User: The target is a DUF6036 domain-containing protein from Bacillales.

Target sequence: MNTVNEVMENFLMADQFIKQVFPNLDRLELVVVGGASFLLKGFDNKFTLDIDTITQLDSDVLDYLESFSINNASSEVITLSETYYERTVALPSQCKVLDLRMLCNEDLVLAKVGRSKRSDIDDILETGILYETNLELLNTIATELESKNYDNFKNKWEDFKRTVLYSFE

Starting minibinder: MTKEELIKENLKLMKEVMEEVMGKDAADKLMDFLDENKEIYLSAKKDDLFLVMVKLFGEFVRQYPPEKRKEENQ

Model: Every structure and outcome here comes from computer prediction, with nothing measured in an experiment.

User: What happens on swapping the binder's methionine 22 to phenylalanine and valine 61 to isoleucine?

Model: Both original residues rest against target Met13. The mutant is a poorer predicted binder, so the starting sequence remains the working design. Both replacements still touch Met13, with the phenylalanine also reaching target Glu9 and the isoleucine target Phe68. These added contacts don't explain the loss, though the extra bulk may fit awkwardly.

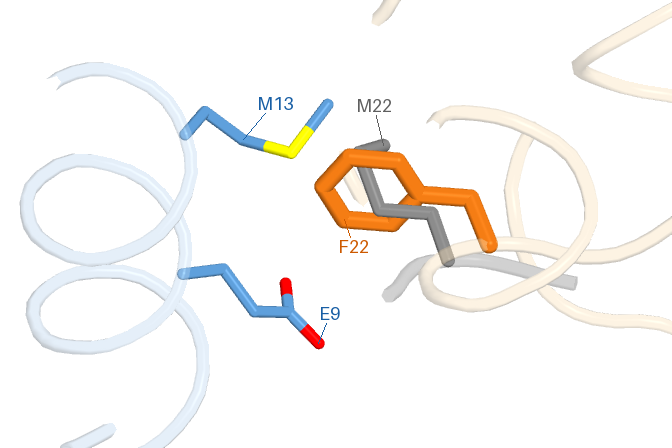
Methionine 22 to phenylalanine, with the old side chain gray, the new one orange, and target Glu9 and Met13 blue. In every panel, a dashed line is a polar contact in that particular model; the text counts only contacts that most of the models share.

User: How about arginine 62 to glutamine and proline 65 to glutamine?

Model: Both sit in the binder's third helix. The arginine hydrogen-bonds to the backbone of target Glu66 and Ser67 and leans on Ser67 and Ser69, while the proline has no steady partner. Predicted binding is far stronger, and this becomes the working design. Binder Gln62 hydrogen-bonds to target Ser69, and binder Gln65 to target Glu9, Asn10 and the Glu6 backbone. Target Glu6 also trades its contact with binder Pro66 for a salt bridge to binder Arg69. The polar network probably helps, as may removing a proline from a helix, but neither swap is tested alone.

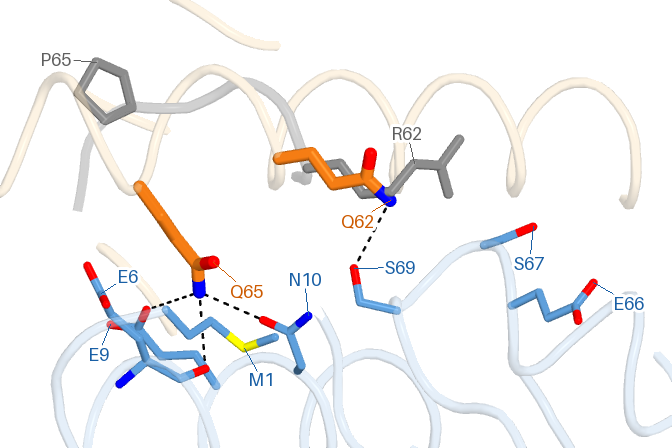
Arginine 62 to glutamine and proline 65 to glutamine, near target Glu6, Glu9, Asn10, Glu66, Ser67 and Ser69.

User: And leucine 13 to phenylalanine, leucine 42 to glutamate and serine 43 to alanine?

Model: Binder Leu13, in the first helix, touches target Phe17; the other two, in the second helix, make no lasting target contact. The modelled interaction gets stronger, and all three swaps join the working design. The phenylalanine still meets Phe17, and the others stay off the interface. Packing between aromatic rings is a plausible benefit, although the second-helix swaps could contribute.

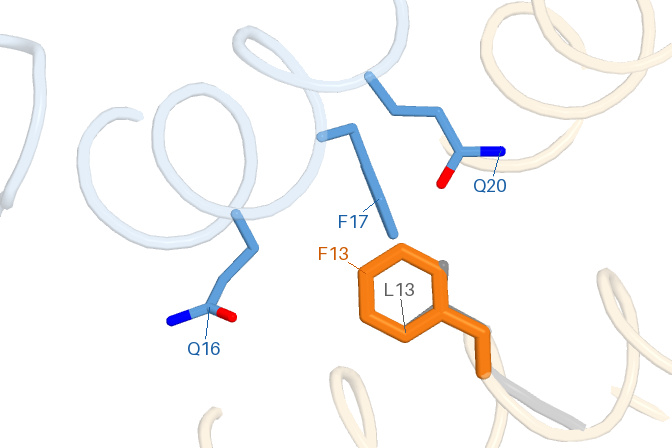
Leucine 13 to phenylalanine, beside target Gln16, Phe17 and Gln20.

User: What about methionine 18 to glutamate, phenylalanine 57 to valine and glutamine 62 to glutamate?

Model: The methionine touches target Met13, the phenylalanine spans target Met13, Phe17 and Phe68, and the glutamine bonds to target Ser69. This mutant is far less likely to bind, by the model, and is dropped. Its placement is too uncertain to assign contacts. Shrinking a central hydrophobic residue while adding negative charge near an acidic surface may be responsible.

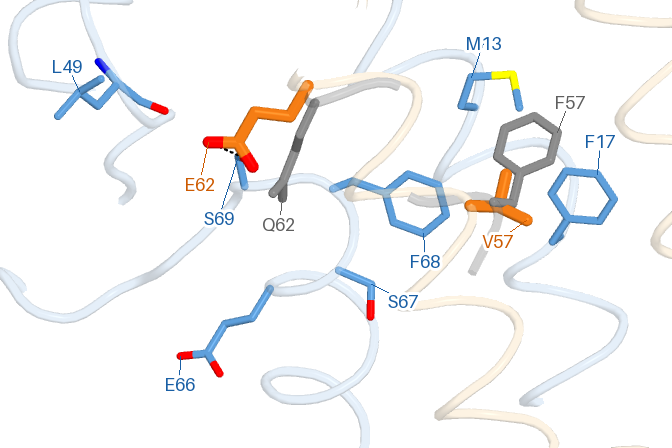
Phenylalanine 57 to valine and glutamine 62 to glutamate, with target Met13, Phe17, Phe68 and Ser69.

User: What do phenylalanine 13 to leucine and methionine 22 to glutamate do?

Model: The phenylalanine lies against target Phe17, and the methionine against target Glu9 and Met13. Predicted binding is much weaker, so the working design stands. The leucine keeps the Phe17 contact, but the glutamate sits near the negative Glu9. Binder Gln62 gains bonds to the target backbone, while binder Gln65 loses those to target Glu6 and Asn10. Charge repulsion likely hurts, perhaps compounded by losing the ring.

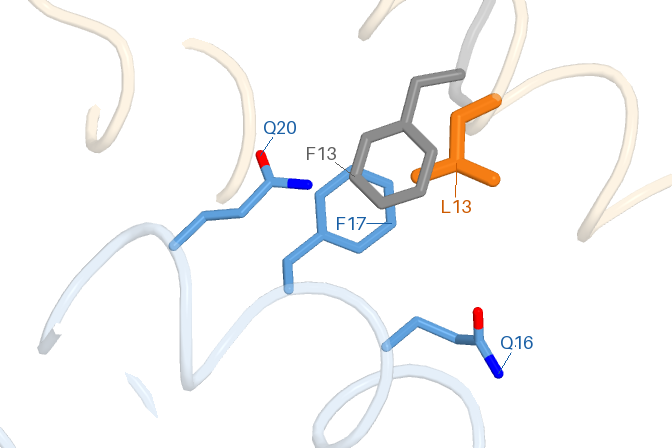
Phenylalanine 13 to leucine, beside target Gln16, Phe17 and Gln20.

User: How about phenylalanine 50 to leucine, leucine 51 to isoleucine and glutamine 65 to asparagine?

Model: The phenylalanine covers target Phe17, Gln20 and Val21, the leucine grazes target Val21 and Tyr64, and the glutamine bonds to target Glu6, Glu9 and Asn10. The mutant is a far poorer predicted binder and is set aside. The isoleucine settles against Tyr64, but the new leucine misses Phe17, the asparagine has no stable partner, and binder Arg69 loses its salt bridge. Positions 50 and 65 may both need their longer reach.

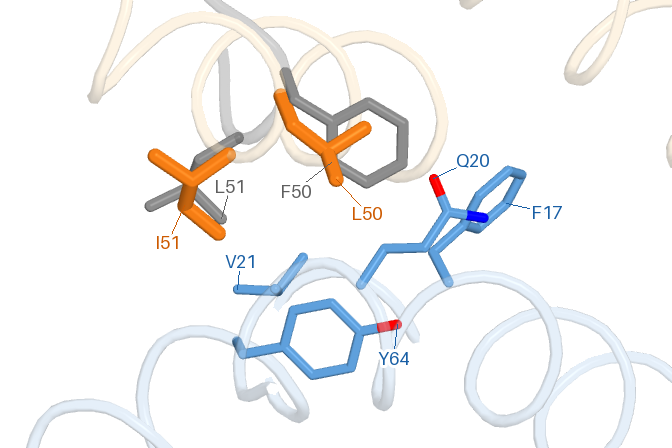
Phenylalanine 50 to leucine and leucine 51 to isoleucine, with target Phe17, Gln20, Val21 and Tyr64.

User: And leucine 6 to methionine, lysine 12 to alanine and methionine 18 to glutamate?

Model: Of these, only binder Met18 consistently touches the target, at Met13. The modelled interaction gets weaker, and nothing is kept. The glutamate only brushes Met13, and the other two remain off the interface. Lost hydrophobic packing is the likeliest cause.

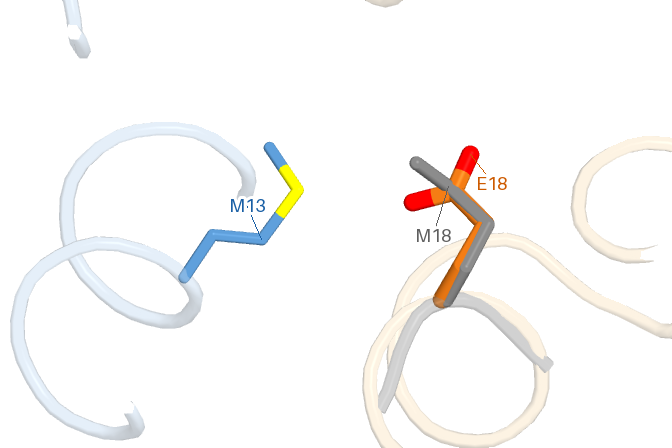
Methionine 18 to glutamate, next to target Met13.

User: What about valine 17 to tyrosine, methionine 22 to lysine and glutamine 62 to asparagine?

Model: The valine nestles against target Gln16 and Phe17, the methionine meets target Glu9 and Met13, and the glutamine bonds to target Ser69. This mutant is predicted to bind far more weakly, leaving the working design unchanged. No reliable arrangement emerges, so crowding by tyrosine and a charge beside Met13 are only possible explanations.

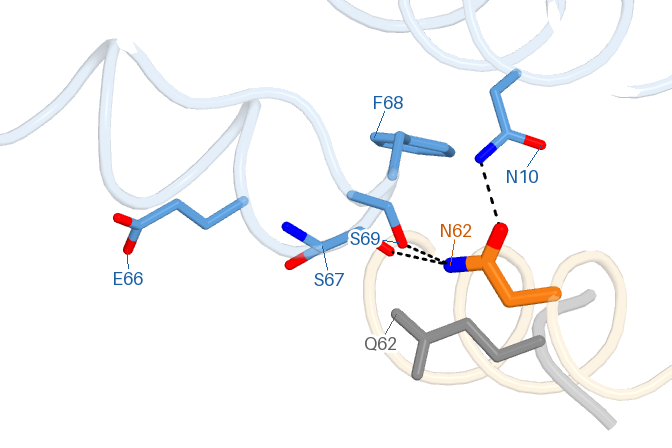
Glutamine 62 to asparagine, near target Asn10, Glu66, Ser67, Phe68 and Ser69.

User: Suppose the swaps are valine 17 to leucine, valine 21 to leucine and arginine 69 to histidine?

Model: Binder Val17 touches target Gln16 and Phe17, and binder Val21 target Glu9, Leu12 and Met13. The arginine meets target Asn2 and forms a salt bridge with Glu6. Predicted binding is far weaker, and the swaps are discarded. Position 17 keeps its partners, position 21 retains only Met13, and the histidine lies against target Phe47. Binder Gln62 also switches from target Ser69 to the Glu66 backbone. The lost salt bridge and bulkier leucines could each matter.

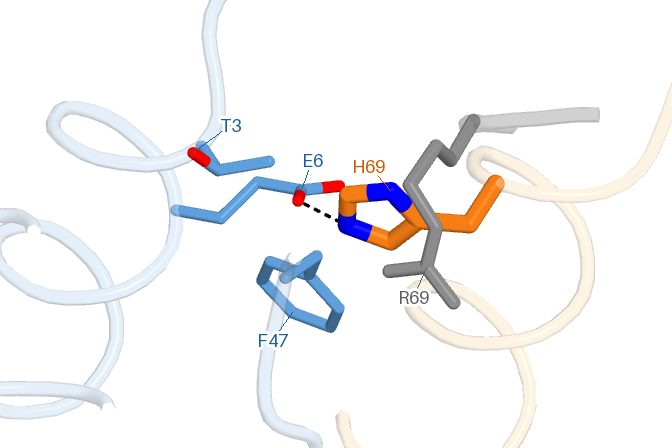
Arginine 69 to histidine near target Thr3, Glu6 and Phe47, with the old binder overlaid on the new pose.

User: How do valine 17 to glutamine, lysine 55 to threonine and glycine 58 to tyrosine fare?

Model: The valine contacts target Gln16 and Phe17, the lysine pairs with target Asp63, and the glycine skims target Ser67. By the model, binding is much less likely, so the working design stays. The new contacts cannot be read with confidence. Threonine cannot form the salt bridge, and tyrosine may not fit where glycine sits.

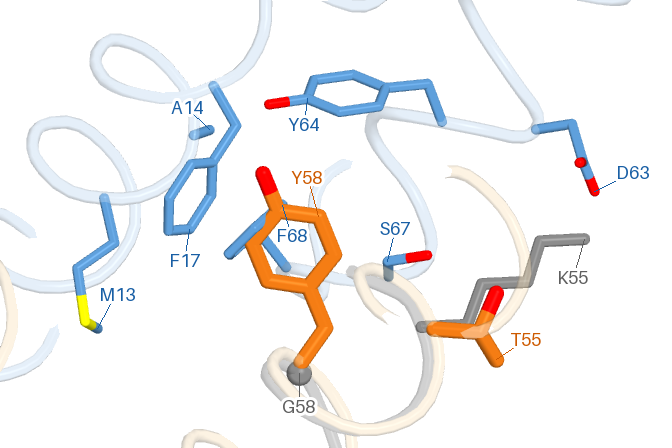
Glycine 58 to tyrosine and lysine 55 to threonine, overlaid on the earlier design's pose, with target Asp63, Tyr64, Ser67 and Phe68.

User: And phenylalanine 13 to tyrosine, leucine 51 to valine and lysine 68 to arginine?

Model: The phenylalanine rests on target Phe17, the leucine grazes target Val21 and Tyr64, and the lysine just reaches target Glu9. Predicted binding is about the same, and the swaps are not adopted. The tyrosine keeps Phe17 and hydrogen-bonds to the target Gln16 backbone, the valine meets Val21, and the arginine forms a salt bridge with Glu9. The new polar bonds may only repay the cost of displacing water.

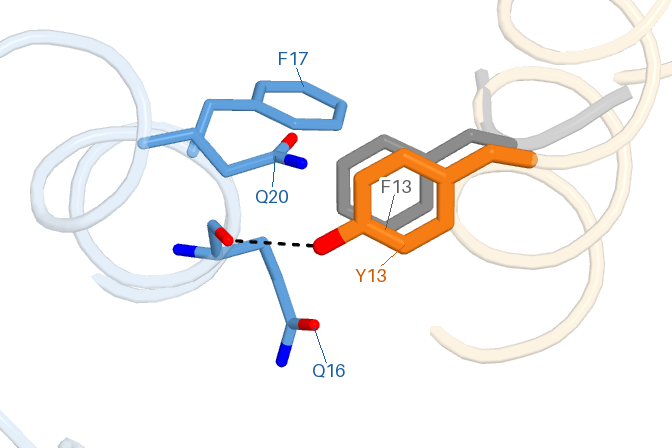
Phenylalanine 13 to tyrosine, beside target Gln16, Phe17 and Gln20.

User: What about phenylalanine 50 to valine, glutamine 62 to threonine and lysine 68 to histidine?

Model: The ring covers target Phe17, Gln20 and Val21, the glutamine bonds to target Ser69, and the lysine brushes target Glu9. The modelled interaction gets much weaker, and the mutant is dropped. Valine and threonine keep those partners, while histidine holds none. Elsewhere, binder Gln65 loses target Glu6, and binder Met22 loses target Glu9. Smaller side chains may subtly shift the binder's seating.

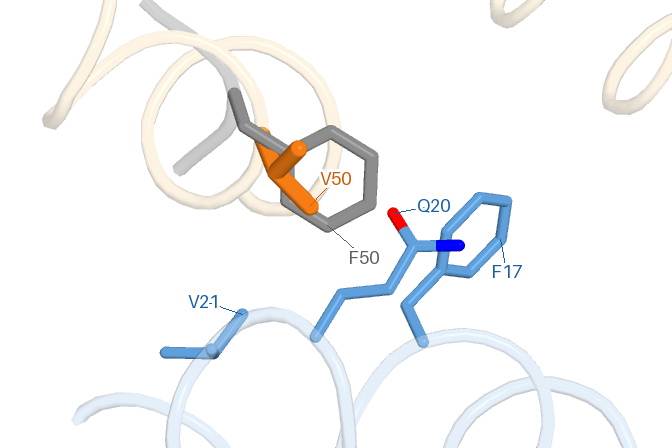
Phenylalanine 50 to valine, with target Phe17, Gln20 and Val21.

User: What happens with valine 17 to threonine and glutamine 65 to threonine?

Model: The valine sits against target Gln16 and Phe17, and the glutamine links target Glu6, Glu9 and Asn10. This is a much poorer predicted binder, so neither swap is kept. Binder Thr17 retains its neighbours, but binder Thr65 hardly reaches Glu6. The missing hydrogen bonds probably matter, and a hydroxyl beside Phe17 may add a cost.

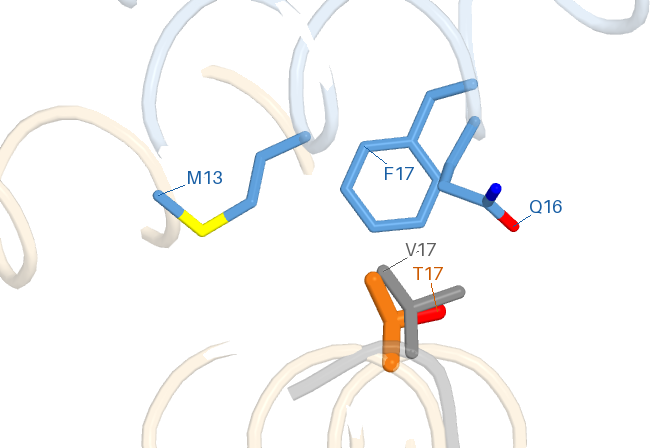
Valine 17 to threonine, near target Met13, Gln16 and Phe17.

User: How about valine 17 to proline and arginine 69 to valine?

Model: The original valine touches target Gln16 and Phe17, and the arginine target Asn2 and Glu6. The mutant is predicted to bind much more weakly and is set aside. Proline keeps only Gln16, the new valine has no steady partner, and binder Met18 and Met22 both leave target Met13, although binder Gln62 gains bonds to the target backbone. Proline likely distorts the first helix, on top of the lost salt bridge.

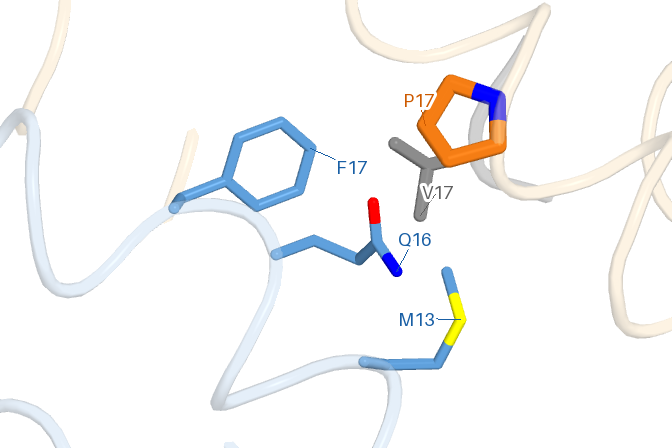
Valine 17 to proline, near target Met13, Gln16 and Phe17.

User: And valine 17 to serine, leucine 51 to phenylalanine and glycine 58 to proline?

Model: The valine meets target Gln16 and Phe17; the leucine lightly touches target Val21 and Tyr64, and the glycine target Ser67. Predicted binding is far weaker, so the working design holds. Serine keeps both neighbours, phenylalanine contacts target Asp63 and Tyr64, proline presses on Ser67, and binder Glu20 bonds to target Gln16. However, binder Met22 and Val61 lose target Met13, and binder Phe57 loses target Phe17. Proline may bend the third helix, sacrificing central packing.

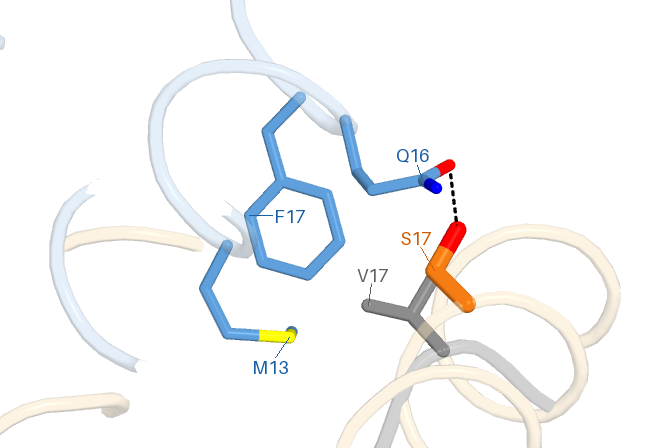
Valine 17 to serine, near target Met13, Gln16 and Phe17.

User: Which design is best overall, and what does this target want?

Model: The best is the working design, a far better predicted binder than the start. It carries leucine 13 to phenylalanine, leucine 42 to glutamate, serine 43 to alanine, arginine 62 to glutamine and proline 65 to glutamine.

Its sequence: MTKEELIKENLKFMKEVMEEVMGKDAADKLMDFLDENKEIYEAAKKDDLFLVMVKLFGEFVQQYQPEKRKEENQ

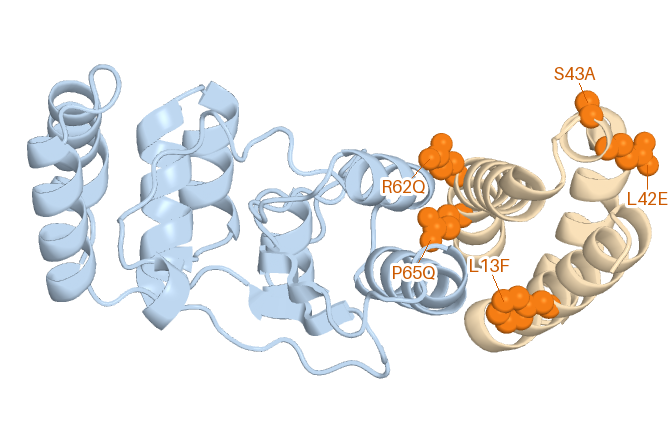
The final complex, with the target pale blue, the binder pale orange and side chains that differ from the start as orange spheres.

The predictions favor a close hydrophobic fit around target Met13 and Phe17. The binder supplies it with aromatic rings at 13, 50 and 57, flexible methionines at 14, 18 and 22, and compact valines at 17, 21, 54 and 61. Around that patch, they favor long polar side chains: glutamine at 62 for target Ser69, glutamine at 65 for target Glu6, Glu9 and Asn10, and positive charges at 55 and 69 for target Asp63 and Glu6.

Because the swaps come in groups, each position's preference is an inference. With that caution, the predictions argue against charges at binder positions 18 and 22, enlarging the valines or glycine 58, shortening 50, 57, 62, 65 or 69, and placing proline mid-helix at 17 or 58.